# A nanobody against a HicB family antitoxin

The starting design is a 112-residue nanobody (VHH) that is modelled lying across a strand and a helix of its target, a HicB family antitoxin from Parasutterella.

Target: MTVNMLRYKGYEGSVDCDFSDNLLTGRVLGVRCGLVYEAQTLIELQKAFHQTVDDYLAYCKNENISPEKPFSGNLNIRLGSERHQALAAYARKHGIKINDVIRSAIDRFVQE

Starting nanobody: EVQLVESGGGLVQAGGSLRLSCVASGITLSIFGLAWYRQPPGNERDWVATIGLSWSNYADSVKGRFTVSRDNAKNTLYLQMNSLEPEDTATYYCWDKNRGIWGQGTLVTVSS

The predicted pose of the binder on its target:
């Protein structure tokens, strides 16, 4: 299934239609500040998205801020105590970090 | 108190020019997602223009006649309106979409 998304420099941007204004709107996903762009054509919207991402990165550099990424690699999950205990035991047994066990498990699951 | 205040509206003859200002107080204008909208008498609000840091997009009805700009030192958003037509008659609003804040509006009347 095709999703209406723009992609640029590792960022994704939404595309929405406002038929009452004959307007295309969007927002850069996964960034807490409101990075919005609007246009009446797809070509203009894509250009605005690209420039919005470039402007955000330049802004972060000028303010000495680390830019947020849409998929930072950080998330909070609730495993339940039983799975958490099993995970910790496995990591300890094999001399590896819990984080590395999770990363390997994800790689195997989503690859297959 | 956070607010946006538009000014510069008035009565002008067709073919004339006006410059609208939108001054933010209590906050710095958003870097992203600033726009001008207008509401003609008895009608819904229509999108006019949106400005990012390095781009601007315009409704087809105002392209080539209107220019949106910003002055960060004065915390002000501008709309330069040239070659005004009676159809441009409306209350003009500035919109900080990132913060969800509308200005109070300034009336522009274009006489034939």
């Amino acid at each position: 299934m095709t999703v209406n998304m723009l992609r640029y420099k590792g960022y994704e941007g939404s595309v929405d239609c406002d038929f009452s204004d004959n307007l295309l709107t969007g927002r850069v996903l996964g960034v807490r500040c409101g990075l919005v762009y609007e246009a009446q054509t797809l070509i203009e919207l894509q250009k605005a998205f690209h420039q919005t991402v470039d402007d955000y990165l330049a802004y972060c550099k000028n303010e000495n801020i680390s830019p947020e990424k849409p998929f930072s690699g950080n998330l909070n999950i609730r495993l339940g105590s039983e799975r958490h205990q099993a995970l910790a035991a496995y990591a300890r047994k094999h001399g590896i970090k819990i984080n590395d066990v999770i990363r390997s498990a994800i790689d195997r699951f989503v690859q297959e | 108190e956070v607010q946006l205040v538009e000014s510069g509206g008035g009565l002008v003859q067709a073919g004339g020019s006006l410059r609208l200002s939108c001054v933010a107080s209590g906050i710095t204008l958003s870097i992203f997602g600033l726009a001008w909208y207008r509401q003609p008498p008895g009608n819904e609000r229509d999108w006019v223009a949106t400005i990012g840091l390095s781009w601007s997009n315009y409704a087809d009805s105002v392209k080539g006649r209107f220019t949106v700009s910003r002055d960060n030192a004065k915390n002000t958003l501008y709309l330069q309106m040239n070659s005004l037509e009676p159809e441009d008659t409306a209350t003009y609003y500035c919109w900080d979409k990132n913060r969800g804040i509308w200005g109070q509006g300034t009336l522009v009347t274009v006489s034939s």

Residues are numbered sequentially along each chain, without an antibody numbering scheme. All structures are computed, as is every verdict on whether a change strengthens, weakens or maintains binding.

The nanobody's CDR1 places I31 against target Y59, and F32 against target L35, D55 and Y56. In CDR2, L53, S54 and W55 meet the target helix around Q51, T52 and D55, while T50 and N57 hydrogen-bond to target E38. CDR3 pairs K97 with that same glutamate and sets N98 against target G34. Framework W47 rests on target D21, L23 and Q40.

Each design below modifies the incumbent, the best design so far, and is compared with it. Substitutions always refer to the nanobody.

## S54E

What happens when glutamate replaces this CDR2 serine?

Prediction: Affinity is lower. S54 hydrogen-bonds to target Q51 and D55, whereas the variant has no reliable pose. Glutamate probably brings an unwelcome negative charge close to D55.

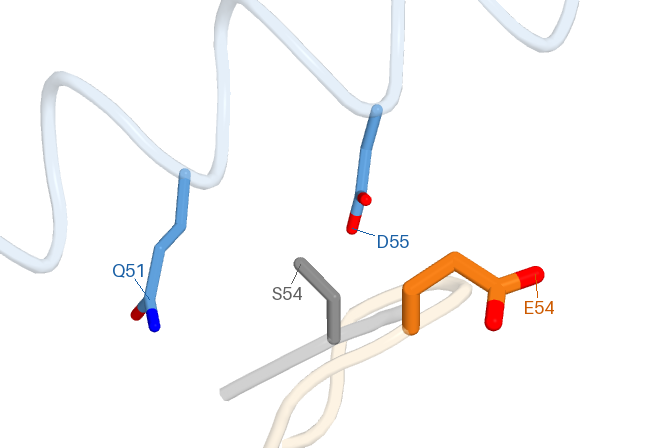
S54E beside target Q51 and D55, with the old side chain gray, the new one orange and target residues blue. Only one of the repeated predictions is pictured each time, with dashes for its possible hydrogen bonds; a bond that most other predictions lack is treated as absent in the text.

## G33A/L53D

How does alanine in CDR1 fare together with aspartate in CDR2?

Prediction: The design scores far below the incumbent. G33 only grazes target V36, and L53 packs against target D55. Aspartate could repel D55, but the variant cannot be placed with confidence, and the alanine may contribute too.

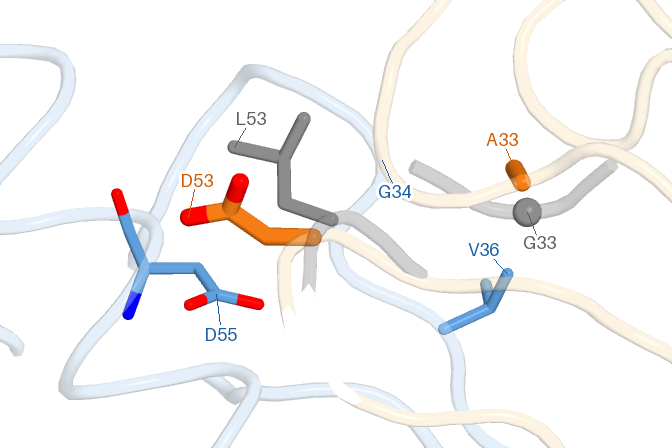
G33A/L53D overlaid on the incumbent's pose, with target G34, V36 and D55.

## G52V/L53V

What do two adjacent valines do in CDR2?

Prediction: Computed affinity is much lower. G52 has no consistent target contact, while L53 leans on target D55. The variant's position is uncertain. Valine may restrict a backbone that needs glycine's freedom, or offer less reach than leucine.

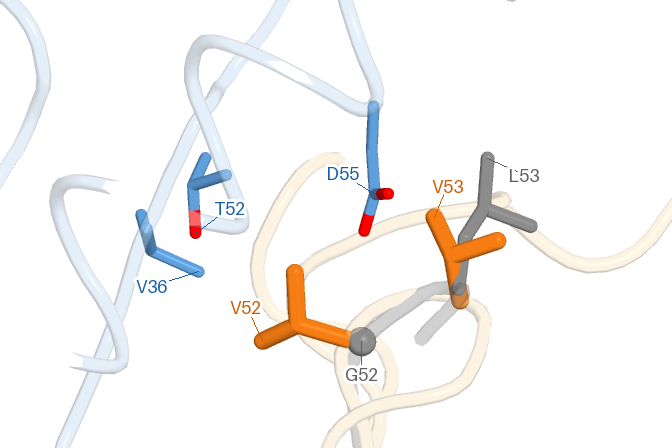
G52V/L53V overlaid on the incumbent's pose, with target V36, T52 and D55.

## F32L

What follows from exchanging this CDR1 ring for leucine?

Prediction: The nanobody is predicted to bind far more weakly, and no dependable pose emerges. F32 fits against target L35, D55 and Y56. Since leucine is also hydrophobic, this single substitution suggests that the ring's size and flat shape matter.

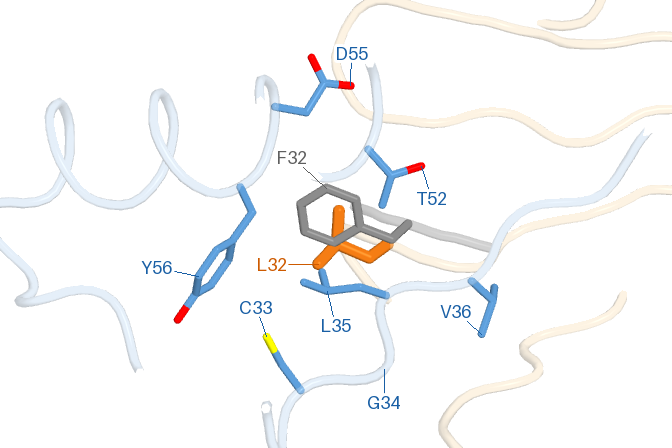
F32L with target L35, D55, Y56 and their neighbors.

## F32W/G33E

How does CDR1 respond to a larger ring followed by an acid?

Prediction: This pair scores well below the incumbent and leaves the binding position unresolved. Tryptophan may overfill the space F32 occupies by target L35 and Y56. Alternatively, glutamate may fit poorly where G33 skims target V36.

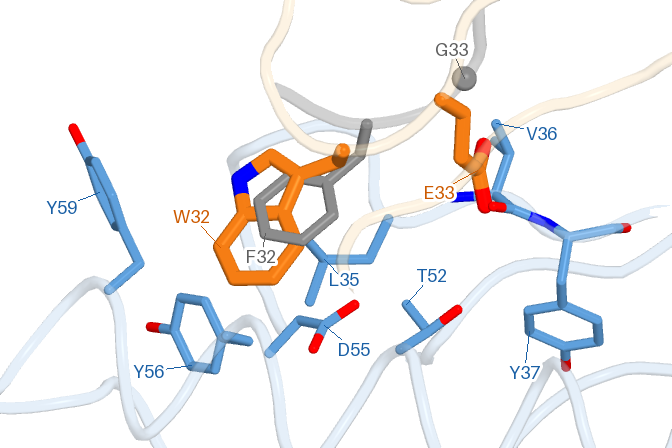
F32W/G33E overlaid on the incumbent's pose, with target residues including L35, V36, D55 and Y56.

## S54R

What does a positive charge do at CDR2 position 54?

Prediction: Expected affinity is far lower. Arginine could in principle pair with target D55, yet no credible pose replaces the one in which S54 bonds to Q51 and D55. Long side chains of both charges fare poorly, suggesting that this site prefers a compact, neutral hydrogen-bond donor.

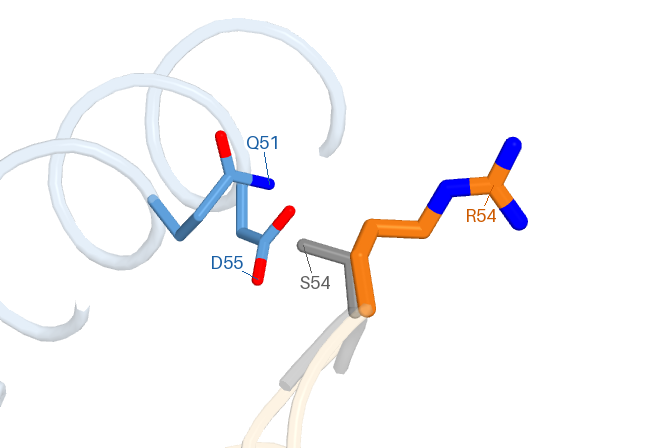
S54R overlaid on the incumbent's pose, with target Q51 and D55.

## W55Y/K97R

What comes of tyrosine in CDR2 combined with arginine in CDR3?

Prediction: The design scores below the incumbent. Like W55, Y55 touches target Q51 and hydrogen-bonds to T52, but it trades packing on target Y37 and A48 for D55. R97 keeps lysine's contact with target V36 and salt bridge to E38.

Elsewhere, nanobody W47, L53 and N98 gain contacts with target E38, Y59 and C33, respectively. The smaller ring's reduced reach may outweigh these, though arginine's effect is not isolated.

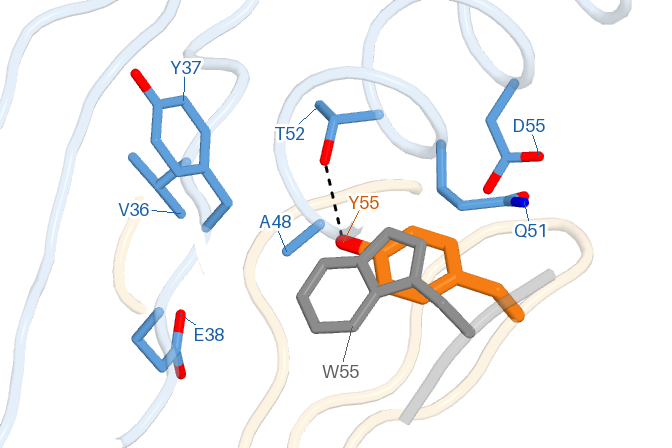
W55Y with target Y37, A48, Q51, T52, D55 and their neighbors.

## G33L/A59H

What happens when small residues in CDR1 and CDR2 both grow?

Prediction: Modelled affinity is much lower. G33 and A59 only brush target V36 and Q40, respectively, and the variant has no trustworthy placement. A light contact need not mean spare room, and either new side chain might crowd the interface.

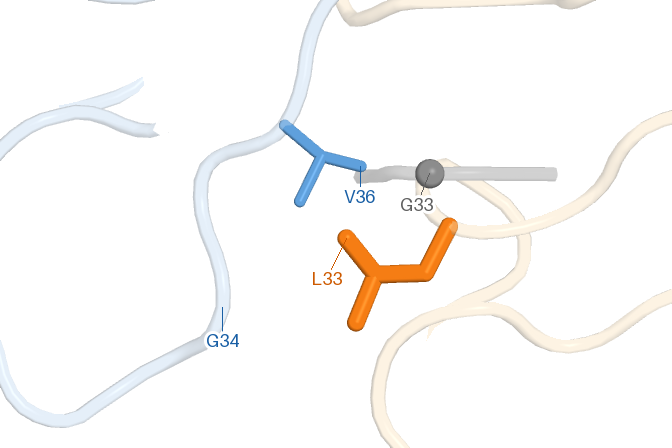
G33L overlaid on the incumbent's pose, with target G34 and V36.

## W55V

How does valine compare with tryptophan in CDR2?

Prediction: Valine scores far below it, with no convincing pose. W55 spans target Y37, A48 and Q51 and hydrogen-bonds to T52. Valine offers neither that breadth nor a side-chain donor, so a large ring appears important here.

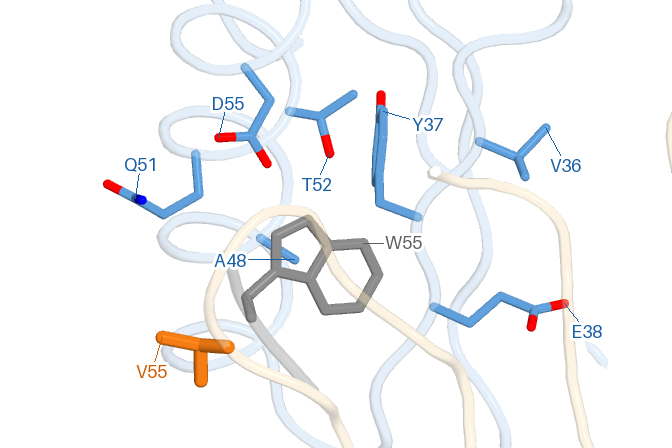
W55V overlaid on the incumbent's pose, with target residues including Y37, A48, Q51 and T52.

## F32M/G52R

What results from methionine in CDR1 and arginine in CDR2?

Prediction: This design is predicted to bind much more weakly, and its placement is unclear. Flexible methionine may not reproduce F32's packing on target L35, D55 and Y56. Arginine also adds considerable bulk where G52 makes no regular contact, so either could be responsible.

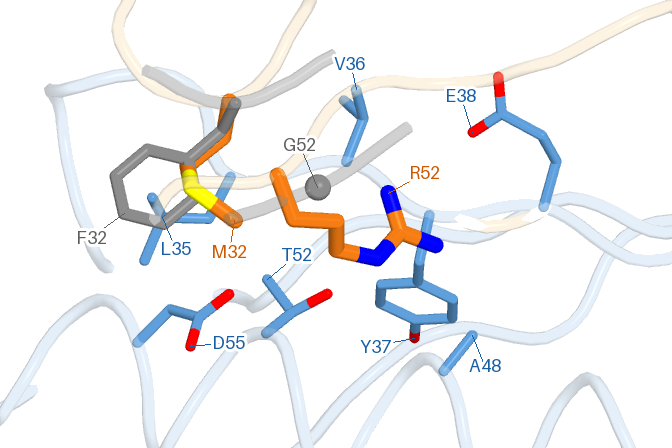
F32M/G52R with target residues including L35, V36, T52 and D55.

## A35Y/T50H

What do polar rings at CDR1 position 35 and CDR2 position 50 bring?

Prediction: Computed affinity is higher, and this design becomes the incumbent. A35 hardly reaches target E38, whereas Y35 hydrogen-bonds to it and packs against both E38 and V36. H50 preserves threonine's packing and hydrogen bond with E38 and adds V36. Such rings plausibly suit a strand presenting a hydrophobic side chain beside a carboxylate, although their separate contributions are unknown.

Nanobody F32 also gains target C33 and Y59, and W47 gains E38. Meanwhile, L53 stops packing on target D55, and W55 loses target Y37 and its bond to T52.

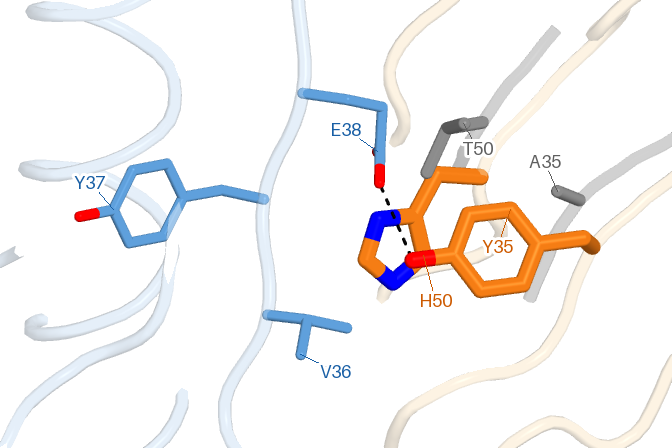
A35Y/T50H with target V36, Y37 and E38.

## G33S

What does serine do in place of this CDR1 glycine?

Prediction: It scores above the incumbent and is carried forward with Y35 and H50. Like glycine, S33 makes only glancing contact with target V36, so direct packing does not explain the gain. Nanobody N57 acquires a hydrogen bond to the side chain of target E38, perhaps through a small adjustment of the loops.

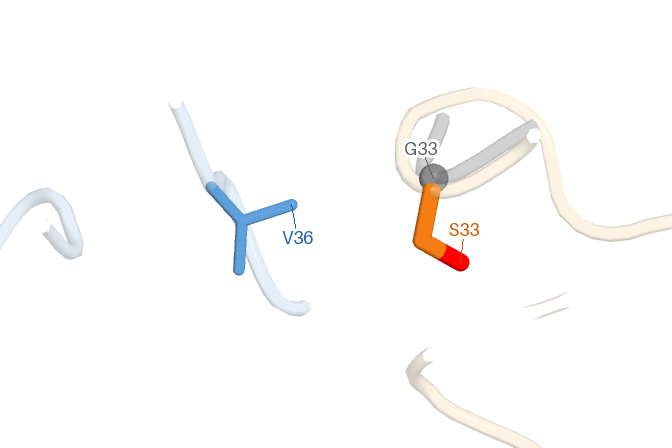
G33S beside target V36.

## L53I/S54N

How do isoleucine and asparagine fare side by side in CDR2?

Prediction: The nanobody is predicted to bind more tightly, and both substitutions join the incumbent. I53 keeps the backbone hydrogen bond to target D55 and the packing on Y59 that L53 has by this stage. N54, like serine, bonds to D55 through both backbone and side chain.

Nanobody N98 loses a bond to the backbone of target C33. The contacts therefore leave the gain unexplained, though asparagine fits the idea of a compact, neutral donor.

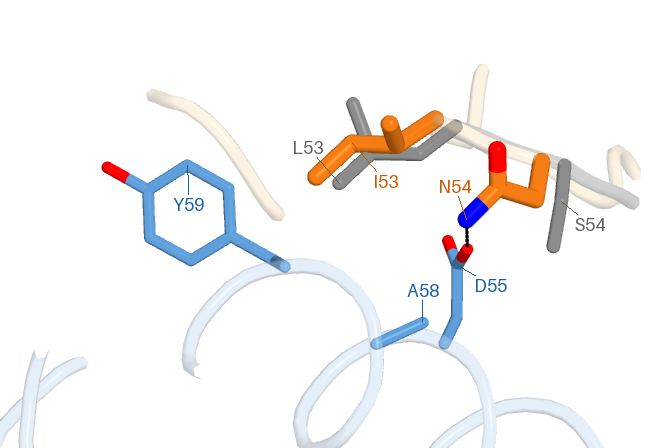
L53I/S54N with target D55, A58 and Y59.

## I31V/H50F

What follows from valine in CDR1 and phenylalanine in CDR2?

Prediction: Expected affinity is far lower, and the pose becomes unreliable. I31 rests on target Y59, which the shorter valine may struggle to reach. Phenylalanine could pack on target V36 and E38 as H50 does, but cannot supply its hydrogen bond to E38. Either loss could matter.

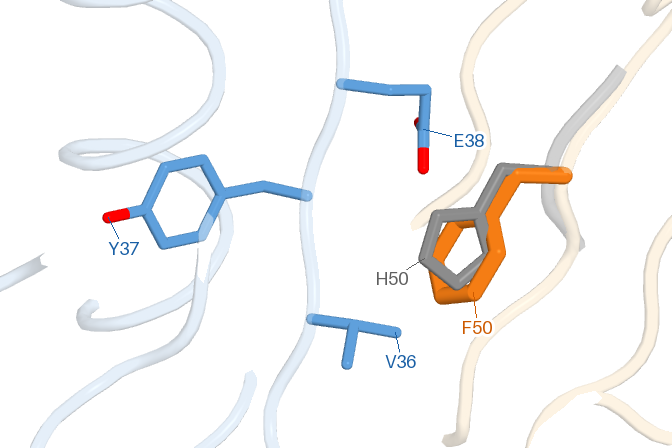
H50F overlaid on the incumbent's pose, with target V36, Y37 and E38.

## F32G/N54T

What happens with glycine in CDR1 and threonine in CDR2?

Prediction: The pair scores far below the incumbent, with no well-supported pose. Glycine removes the ring that contacts target C33, L35, Y56 and Y59, a likely cost given the result for F32L. Whether threonine can replace N54 at target D55 remains open.

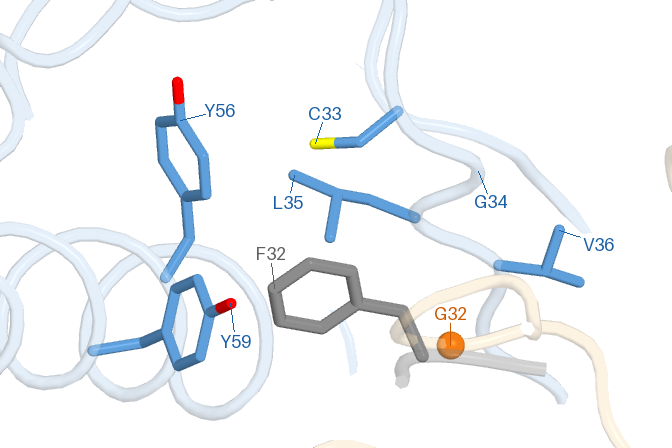
F32G with target C33, L35, Y56, Y59 and their neighbors.

## H50T/I53L

What is the effect of returning two CDR2 positions to their starting residues?

Prediction: Modelled affinity is much lower, and the variant cannot be positioned reliably. H50 contacts target V36 and E38, and I53 contacts target D55 and Y59. Threonine and leucine both fit the starting interface, so their suitability seems to depend on the residues now around them.

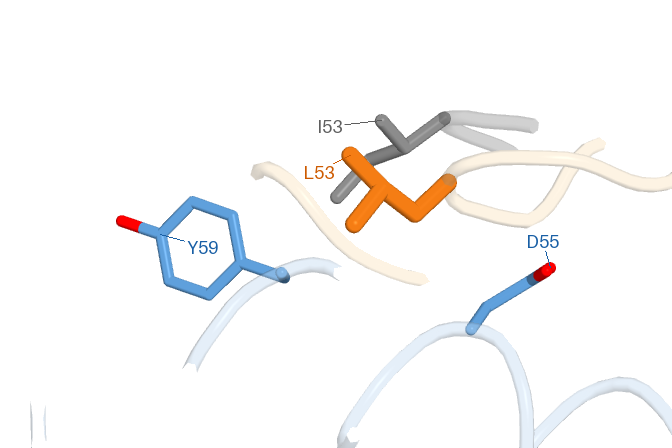
I53L with target D55 and Y59.

## I53L/K97R

How does leucine in CDR2 combine with arginine in CDR3?

Prediction: The design is predicted to bind far more weakly. L53 retains isoleucine's contacts with target D55 and Y59. K97 now only grazes target V36; R97 packs against it but approaches the like charge of target R27. Nanobody Y37 also loses its packing on target D21, and N57 its bond to the E38 side chain.

Repulsion is a plausible cause. However, I53L appears in this design and the previous one, and may contribute to both declines.

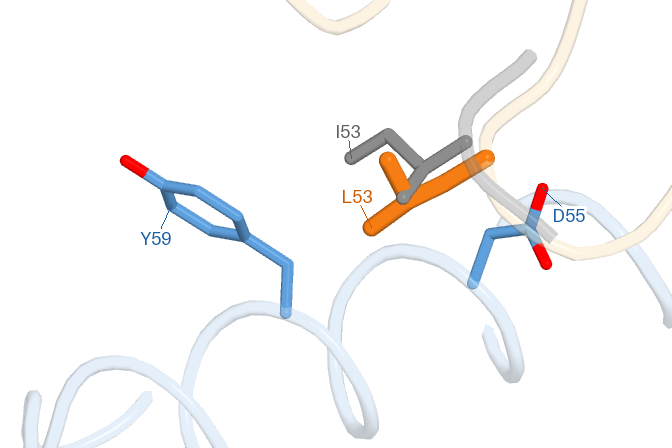
I53L beside target D55 and Y59.

## The best design

The best design carries G33S/A35Y/T50H/L53I/S54N. It scores far above the starting nanobody, and its interface is predicted with confidence.

Final nanobody: EVQLVESGGGLVQAGGSLRLSCVASGITLSIFSLYWYRQPPGNERDWVAHIGINWSNYADSVKGRFTVSRDNAKNTLYLQMNSLEPEDTATYYCWDKNRGIWGQGTLVTVSS

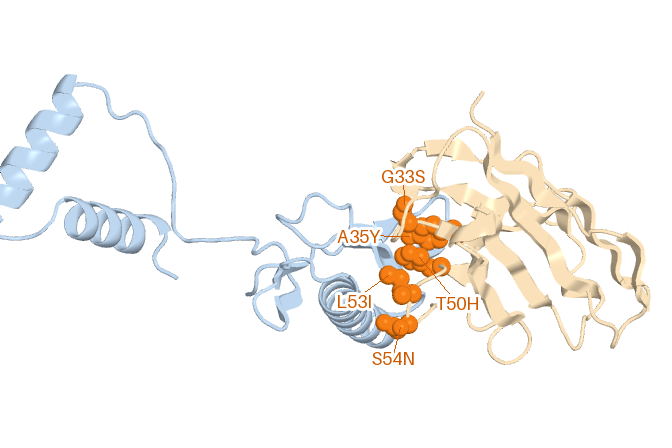
The whole final complex, with the target pale blue, the nanobody pale orange and side chains that differ from the start as orange spheres.

## What this target wants

At target V36 and E38, the predictions favor rings that both pack and hydrogen-bond, supplied by nanobody Y35 and H50 together. N57 adds hydrogen bonds to E38, and a small serine is preferred to glycine at position 33.

Along the target helix, they favor phenylalanine at nanobody position 32, against L35, Y56 and Y59, and tryptophan at 55, against A48 and Q51. Hydrophobic I31 and I53 cover target Y59, while the compact, neutral N54 bonds to D55. Around this core, nanobody Y37, W47, D60 and N98 contact target D21, L23, Q40 and G34, respectively, though their importance is untested.

The predictions argue against shrinking the rings at 32 and 55 or placing long, charged side chains at 54. On evidence from paired substitutions only, they also discourage bulk at 33 and 52, an acid at 53, a ring without a hydrogen-bond donor at 50, and arginine at 97, which can approach target R27.